# Designing a nanobody against a Tissierella pigra DUF1643 protein

A tyrosine, with its broad ring and hydrogen-bonding hydroxyl, stood on a helix near a hydrophobic strand in the target, a DUF1643 domain-containing protein from Tissierella pigra.

Target sequence: MFKARTSEKGVKTIKDIVEVKNMIETDQKQINTEVKFLKDGQHTYRYLLKKQWSEGKNTAAVIMLNPSKANSLKMDQTVMNVMNYLVDNGFSGMSIVNLDRLY

Starting nanobody (VHH) sequence: QVQLQESGGGLVQAGGSLRLSCAASEHISSFAALGWFRQAPGKEREFVAAIALIGGTTYYADSVKGRFTISRDNAKRTQYLQMSSLKPEDTAVYYCAASRTYIPGDPRFPMDYWGQGTQVTVSS

Here is the predicted structure of the unmutated complex.
């Protein structure tokens, strides 16, 4: 009598793997991030954080007073909240401008 | 830690006027946008008015256009909502709000800071 490791059991296992692969859908997105810093010591400086996540020109300008801690790779909660809102509303990218105040 | 405090609510007859005030713990220029929202019993909070720091652009819900005016005192830590031609359907708790972010042309962006609310009741 053959062991339970027969080709029939192997065929079911291979078929199950193939069926899972046929059910997998891949969604791939690219996010391009650009960060610019301006600092001149005692004066107003501005930060630009630009992100593009889809093809198109529906981009939002975002004015943010306090600098976020986000950079070219890391996000913080503020940037994440803005981006999620814009994605949900059909935008393809954003430009966040930080405005410092002289007062 | 930002604190907002509304005042000026109360009972008013239909057709009357009220001015709501909102005092902030910071100078109003530290915010990118200021706004007012309201919530009637059993309803979701709805947008009423907003003003952007840069440019001073104002936005109003269609239901209050021409009757309500949002403003601010740049020399003080205060924003205002002037309400005129009040209707019973304006009855709600009114909340002032402020945000450090602003998307030009989109007053629906969620505000960061909220007041405790002040009751406005308009009798018919």
């Amino acid at each position: 009598m053959f062991k339970a490791r027969t080709s029939e059991k192997g065929v079911k296992t291979i078929k199950d793997i193939v069926e899972v692969k046929n059910m997998i859908e891949t969604d791939q997105k690219q996010i391009n991030t650009e960060v610019k810093f301006l600092k001149d010591g005692q004066h107003t400086y501005r930060y630009l954080l630009k992100k593009q996540w889809s093809e198109g020109k529906n981009t939002a300008a975002v004015i943010m007073l306090n600098p976020s801690k986000a950079n070219s790779l890391k996000m913080d909660q503020t940037v994440m909240n803005v981006m999620n809102y814009l994605v949900d509303n059909g935008f393809s990218g954003m430009s966040i401008v930080n405005l410092d105040r002289l007062y | 830690q930002v604190q907002l405090q509304e005042s000026g609510g109360g009972l008013v007859q239909a057709g009357g006027s009220l001015r709501l005030s909102c005092a902030a713990s910071e100078h109003i220029s530290s915010f990118a946008a200021l706004g007012w929202f309201r919530q009637a019993p059993g309803k979701e909070r709805e947008f009423v008015a907003a003003i952007a720091l840069i440019g001073g652009t104002t936005y109003y819900a269609d239901s209050v256009k021409g009757r309500f005016t949002i403003s601010r005192d740049n020399a003080k830590r205060t924003q205002y909502l002037q309400m005129s031609s009040l209707k019973p359907e304006d009855t709600a708790v009114y909340y002032c709000a402020a945000s450090r972010t602003y998307i030009p042309g989109d007053p629906r962006f969620p505000m960061d800071y909220w007041g405790q609310g002040t009751q406005v009741t308009v009798s018919s």

Every structure and effect described here came from a computer prediction, with nothing measured in a laboratory. A script chose the mutations and applied them to the best design so far. Residues are numbered sequentially along each chain, without an antibody numbering scheme. The starting nanobody had no reliable placement on the target.

1. D106P and R108E, in the binder's CDR3 loop, were predicted to be damaging. They put a rigid proline in place of an acid and reversed a nearby positive charge. Neither this candidate nor the start could be placed with confidence, so contacts did not explain the drop.

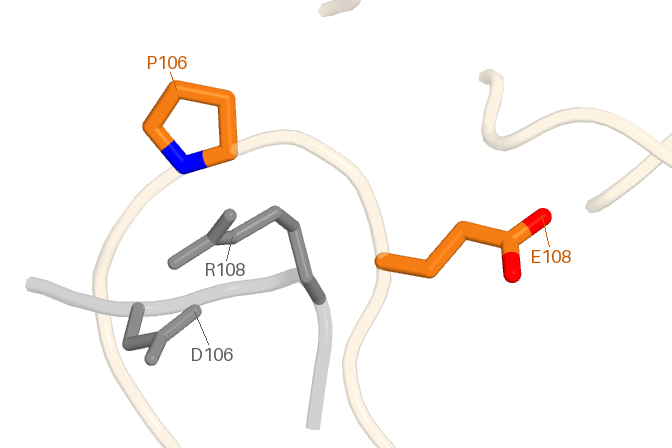
D106P and R108E, with the earlier binder overlaid on the new pose, old side chains gray and new ones orange; target residues, blue in other close-ups, are too distant to appear. Each close-up shows one of several predicted models, with close polar atoms joined by dashes; a bond that most other predictions lack is treated as absent in the text.

2. With R100G and R108N, computed binding went down. CDR3 lost two positive charges and gained a flexible glycine, but there was no dependable pose to show whether either change mattered at the target surface.

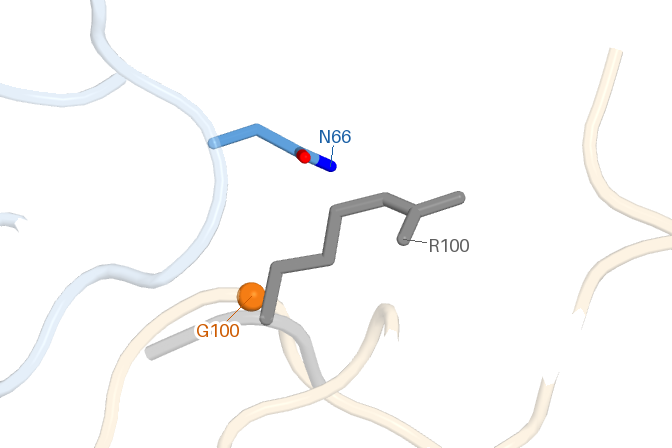
R100G beside target N66.

3. R100K and I103V made the nanobody less likely to bind, by the model. Both CDR3 mutations were conservative, one keeping the charge and the other shortening a branched hydrophobic side chain. The placement remained uncertain and offered no explanation.

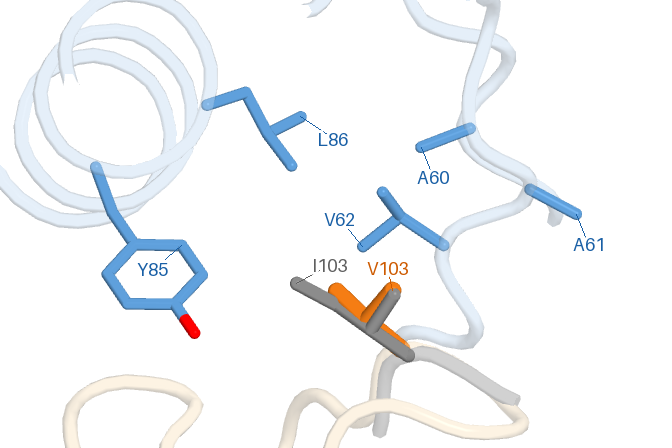
I103V with target A60, A61, V62, Y85 and L86.

4. T101E and F109V weakened the modelled interaction. This candidate added an acid to CDR3 and removed an aromatic ring, again without a pose that could be interpreted. The start remained the best design so far.

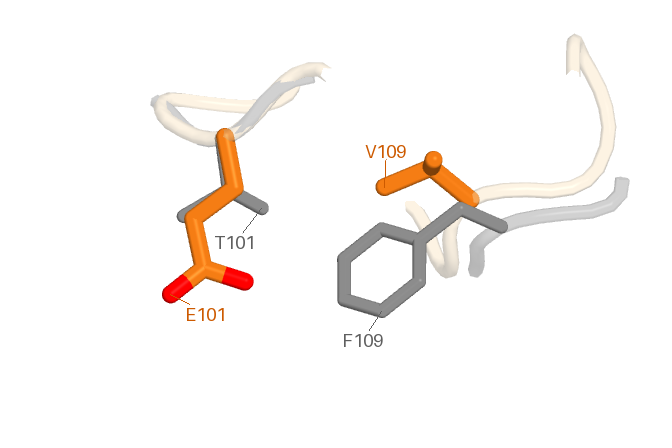
T101E and F109V, with the earlier binder overlaid on the new pose and no target residue in range.

5. Y102F and P104W were predicted to be advantageous. CDR3 now took a defined position along the target strand, with backbone hydrogen bonds from binder F102 to target I63 and from binder W104 to target A61. The tryptophan also lay against target A61 and I63. Proline lacks a backbone NH and fits poorly into paired strands, so replacing it may have allowed this arrangement, although its effect was not separated from the loss of the hydroxyl at 102. Both mutations were carried forward.

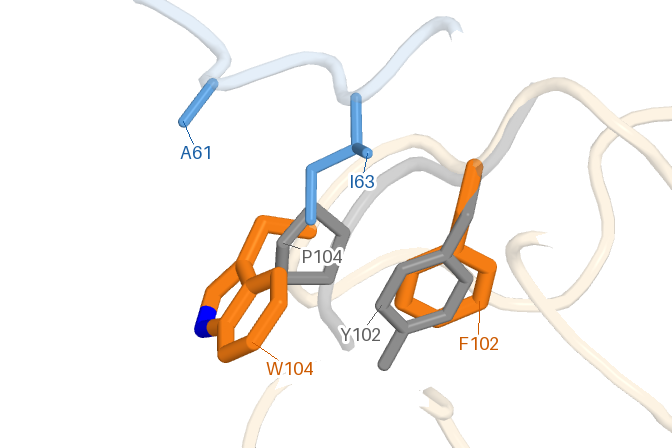
Y102F and P104W with target A61 and I63.

6. D106N and F109L sent computed binding sharply down. Binder D106 had rested against target Y85 and hydrogen-bonded to it, while binder F109 had covered N81, V82 and Y85 on the target helix. The candidate had no reliable pose. Leucine may have covered that helix face less well than a flat ring, though the acid was neutralized at the same time.

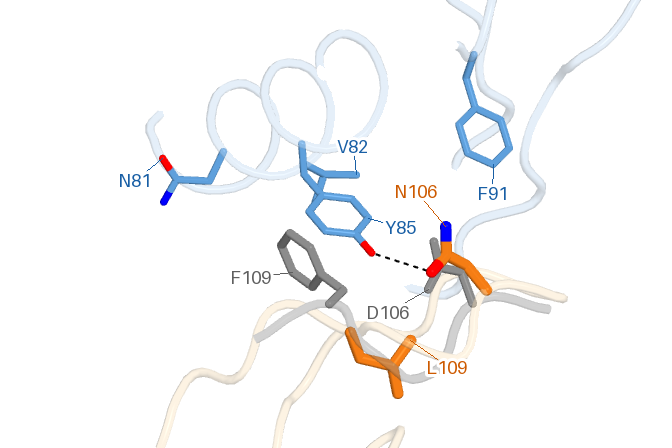
D106N and F109L with target N81, V82, Y85 and F91.

7. R108Y and P110S were predicted to be severely damaging. In CDR3, R108 had only grazed target Y85 and N89, whereas P110 had sat against Y85. The mutated binder could not be placed confidently. Proline rings pair well with aromatic faces and stiffen loops, so serine plausibly gave up both benefits, but the new tyrosine could also have contributed.

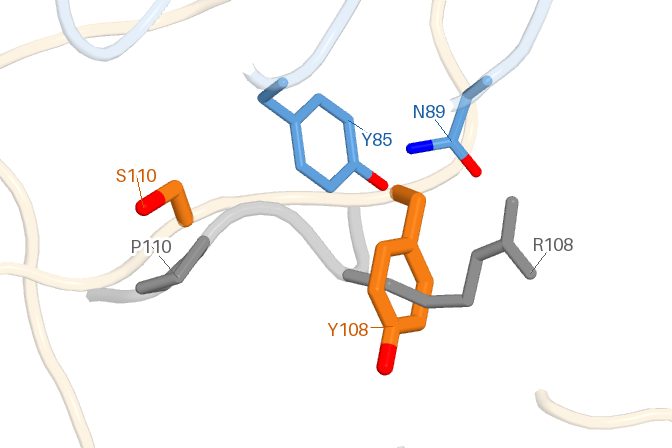
R108Y and P110S, overlaid on the earlier design's pose, with target Y85 and N89.

8. With F102R and P110I, the modelled interaction became much weaker. Binder F102 had bonded to target I63 through its backbone, and binder P110 had met target Y85; afterwards the pose was unresolved. Arginine can make the same backbone bond, so the cause may have been its charge beside a hydrophobic strand, the loss of the proline, or both.

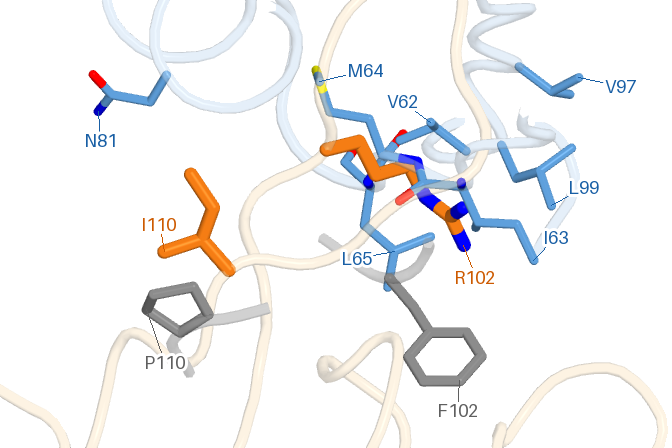
F102R and P110I, overlaid on the earlier design's pose, with target V62 to L65, N81, V97 and L99.

9. R100Y and D106M left the nanobody far less likely to bind, by the model. Binder R100 had made a backbone hydrogen bond to target L65 and leaned on N66, in the loop just past the strand. Binder D106 had bonded to target Y85. A bulky ring at 100 may have fitted less well than a flexible arginine, but the candidate gave no trustworthy pose, and the two effects could not be separated.

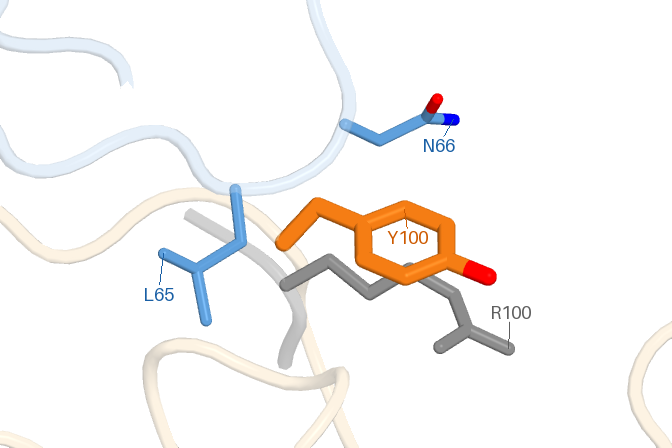
R100Y with target L65 and N66.

10. I54N in CDR2 and R100N in CDR3 lowered computed binding. Binder I54 had made hydrophobic contact with target I63 and L99, and binder R100 had lain along target L65 and N66. With the asparagines, the placement became uncertain. A short polar side chain was probably a poor match for the hydrophobic patch, and it may also have lacked the reach of arginine at 100.

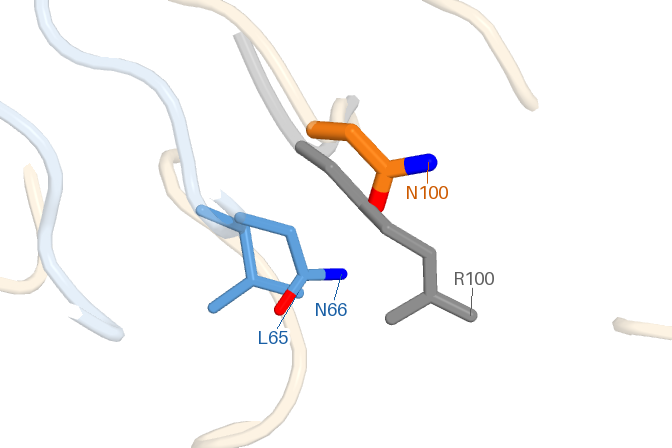
R100N with target L65 and N66.

11. T101A and F102G were predicted to be highly damaging. Binder T101 had lightly brushed V62, I63 and M64 on the target strand and T78 and V82 on the helix. Its neighbor F102 had paired with the backbone of target I63. No convincing pose remained. Glycine may have made this stretch too flexible to hold a strand shape, and alanine removed a beta-branched residue of the kind that favors one.

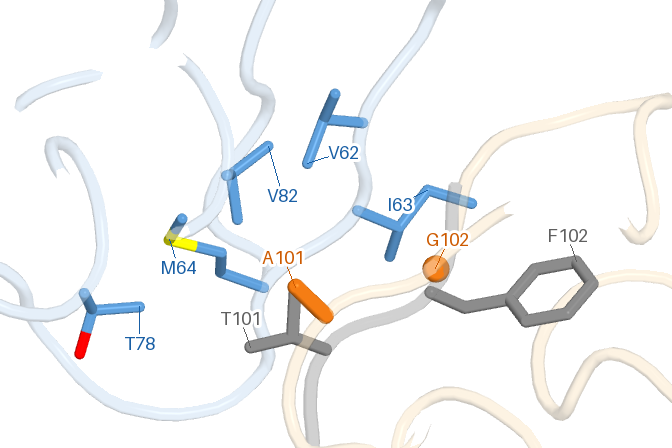
T101A and F102G with target V62, I63, M64, T78 and V82.

12. I54M and F109H gave a weaker modelled interaction. Binder I54 had touched target I63 and L99, and binder F109 had spanned target N81, V82 and Y85, but the replacements could not be located reliably. Methionine kept the hydrophobicity with a different shape, and histidine offered a smaller, more polar ring. Either could have loosened the fit.

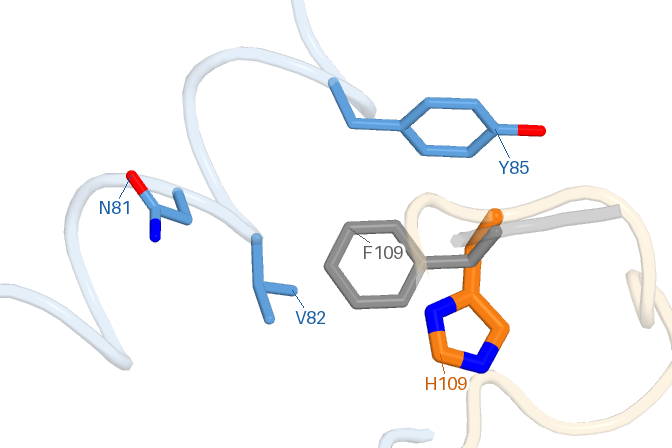
F109H with target N81, V82 and Y85.

13. After I103P and P110M, computed binding fell steeply. Binder I103 had nestled among target V82, Y85 and L86, with binder P110 also against Y85. The candidate had no settled position. Proline at 103 probably disturbed the backbone between the strand-pairing residues 102 and 104, while methionine removed the ring at 110.

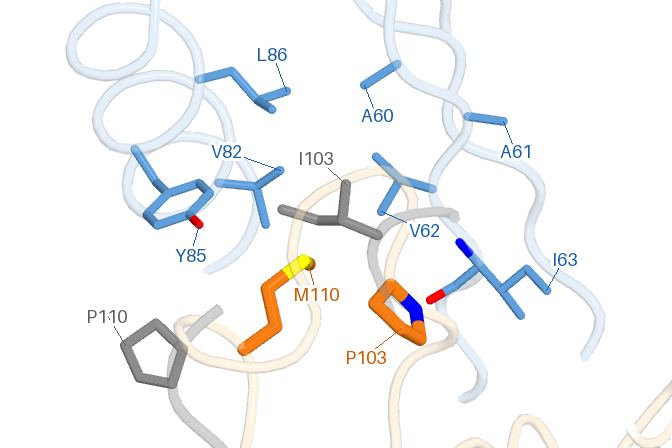
I103P and P110M, overlaid on the earlier design's pose, with target A60 to I63, V82, Y85 and L86.

14. S29R in CDR1 and P110Y in CDR3 made binding much less likely, by the model. Binder S29 had made only glancing contact with target L65, so losing the proline against target Y85 seemed the likelier cause, although no dependable pose was available to check this. Serine, isoleucine, methionine and tyrosine at 110 had each accompanied a large drop, always alongside another mutation.

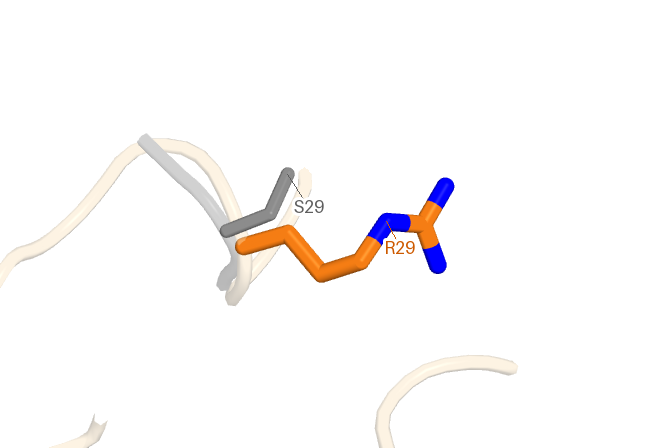
S29R, overlaid on the earlier design's pose, with no target residue near enough to show.

15. I54L and I103L were predicted to be strongly damaging. Binder I54 had met target I63 and L99, and binder I103 had fitted against target V82, Y85 and L86. Leucine has the same size and similar hydrophobicity, yet the pose became uncertain. This suggested that branching next to the backbone mattered at one or both positions, for fit or for strand shape. Candidate 5 remained the best design so far.

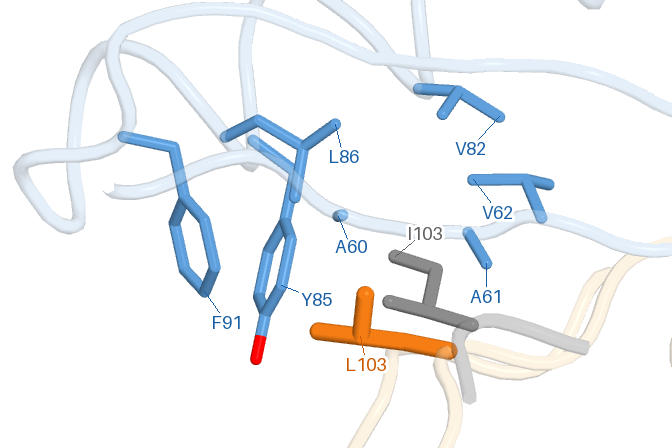
I103L with target A60, A61, V62, V82, Y85, L86 and F91.

16. With A33V in CDR1 and M111Y in CDR3, computed binding went up. Neither position made a lasting target contact before or after, so direct contacts did not explain the gain. Binder T101, however, now settled against target M64. The larger side chains may have supported CDR3 from within the nanobody. Both mutations were kept in the best design so far.

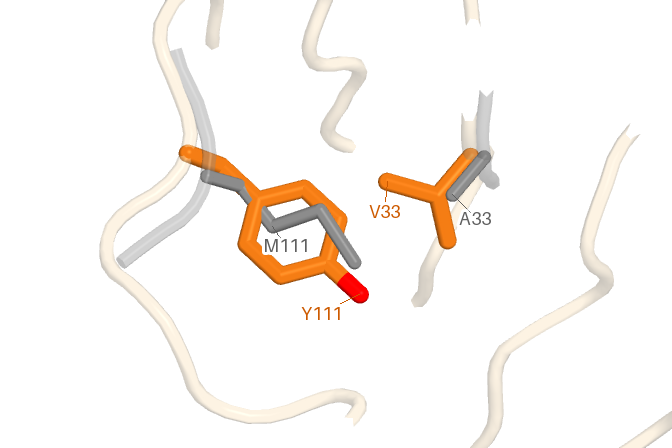
A33V and M111Y, with no target residue near enough to show.

17. W104I and D106L strengthened the modelled interaction. Binder W104 had by this stage rested only on target A61; isoleucine kept that contact and the backbone hydrogen bond, and also reached target I63. Binder L106 gave up the aspartate's hydrogen bond to target Y85 but lay against both Y85 and F91, and binder I103 gained contact with target V62. Aliphatic side chains appeared to suit this hydrophobic surface, though neither mutation was tested alone. Since D106 proved replaceable here, the drops in candidates 6 and 9 may have reflected their other mutations or the particular substitutes at 106. Both mutations were kept.

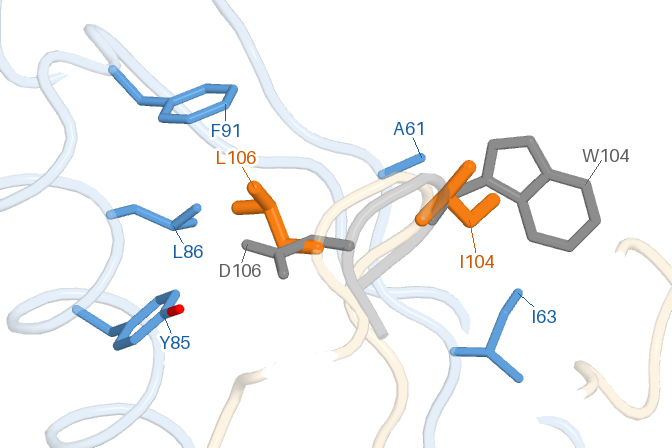
W104I and D106L with target A61, I63, Y85, L86 and F91.

Candidate 17 was the best design overall, differing from the start by A33V, Y102F, P104I, D106L and M111Y. Its predicted binding was far better than that of the start, and its modelled interface was moderately confident.

Final sequence: QVQLQESGGGLVQAGGSLRLSCAASEHISSFAVLGWFRQAPGKEREFVAAIALIGGTTYYADSVKGRFTISRDNAKRTQYLQMSSLKPEDTAVYYCAASRTFIIGLPRFPYDYWGQGTQVTVSS

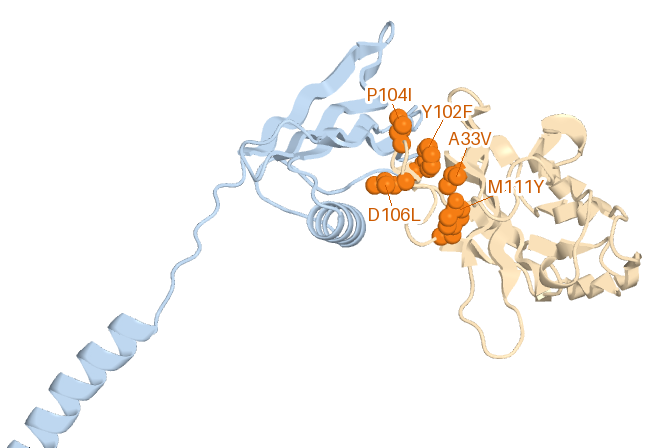
The whole final complex, with the target pale blue, the binder pale orange and the side chains that differ from the start as orange spheres.

Against this target, the predictions favored a CDR3 that paired with the strand through its backbone and covered the neighboring helix with hydrophobic side chains. Binder R100, F102 and I104 hydrogen-bonded to the backbone of target L65, I63 and A61, respectively. Strand-friendly residues suited this stretch, including threonine at 101 against target M64 and isoleucine at 103 between target V62 and the helix. Around target Y85, the favored binder residues were a leucine at 106, a nonpolar aromatic ring at 109 and a proline at 110. At the edges, the long side chain of binder R100 lay by target N66, small binder A32 met target L65, and branched binder I54 met target L99. Valine at 33 and tyrosine at 111 were favored as a pair, apparently indirectly.

Because the mutations came in pairs, the features to avoid remained inferences. The predictions disfavored proline at binder positions 103 or 104, glycine or arginine at 102, smaller or more polar residues at 109, and every tested replacement of R100, P110, I54 or I103, even the modest exchange of both isoleucines for leucine.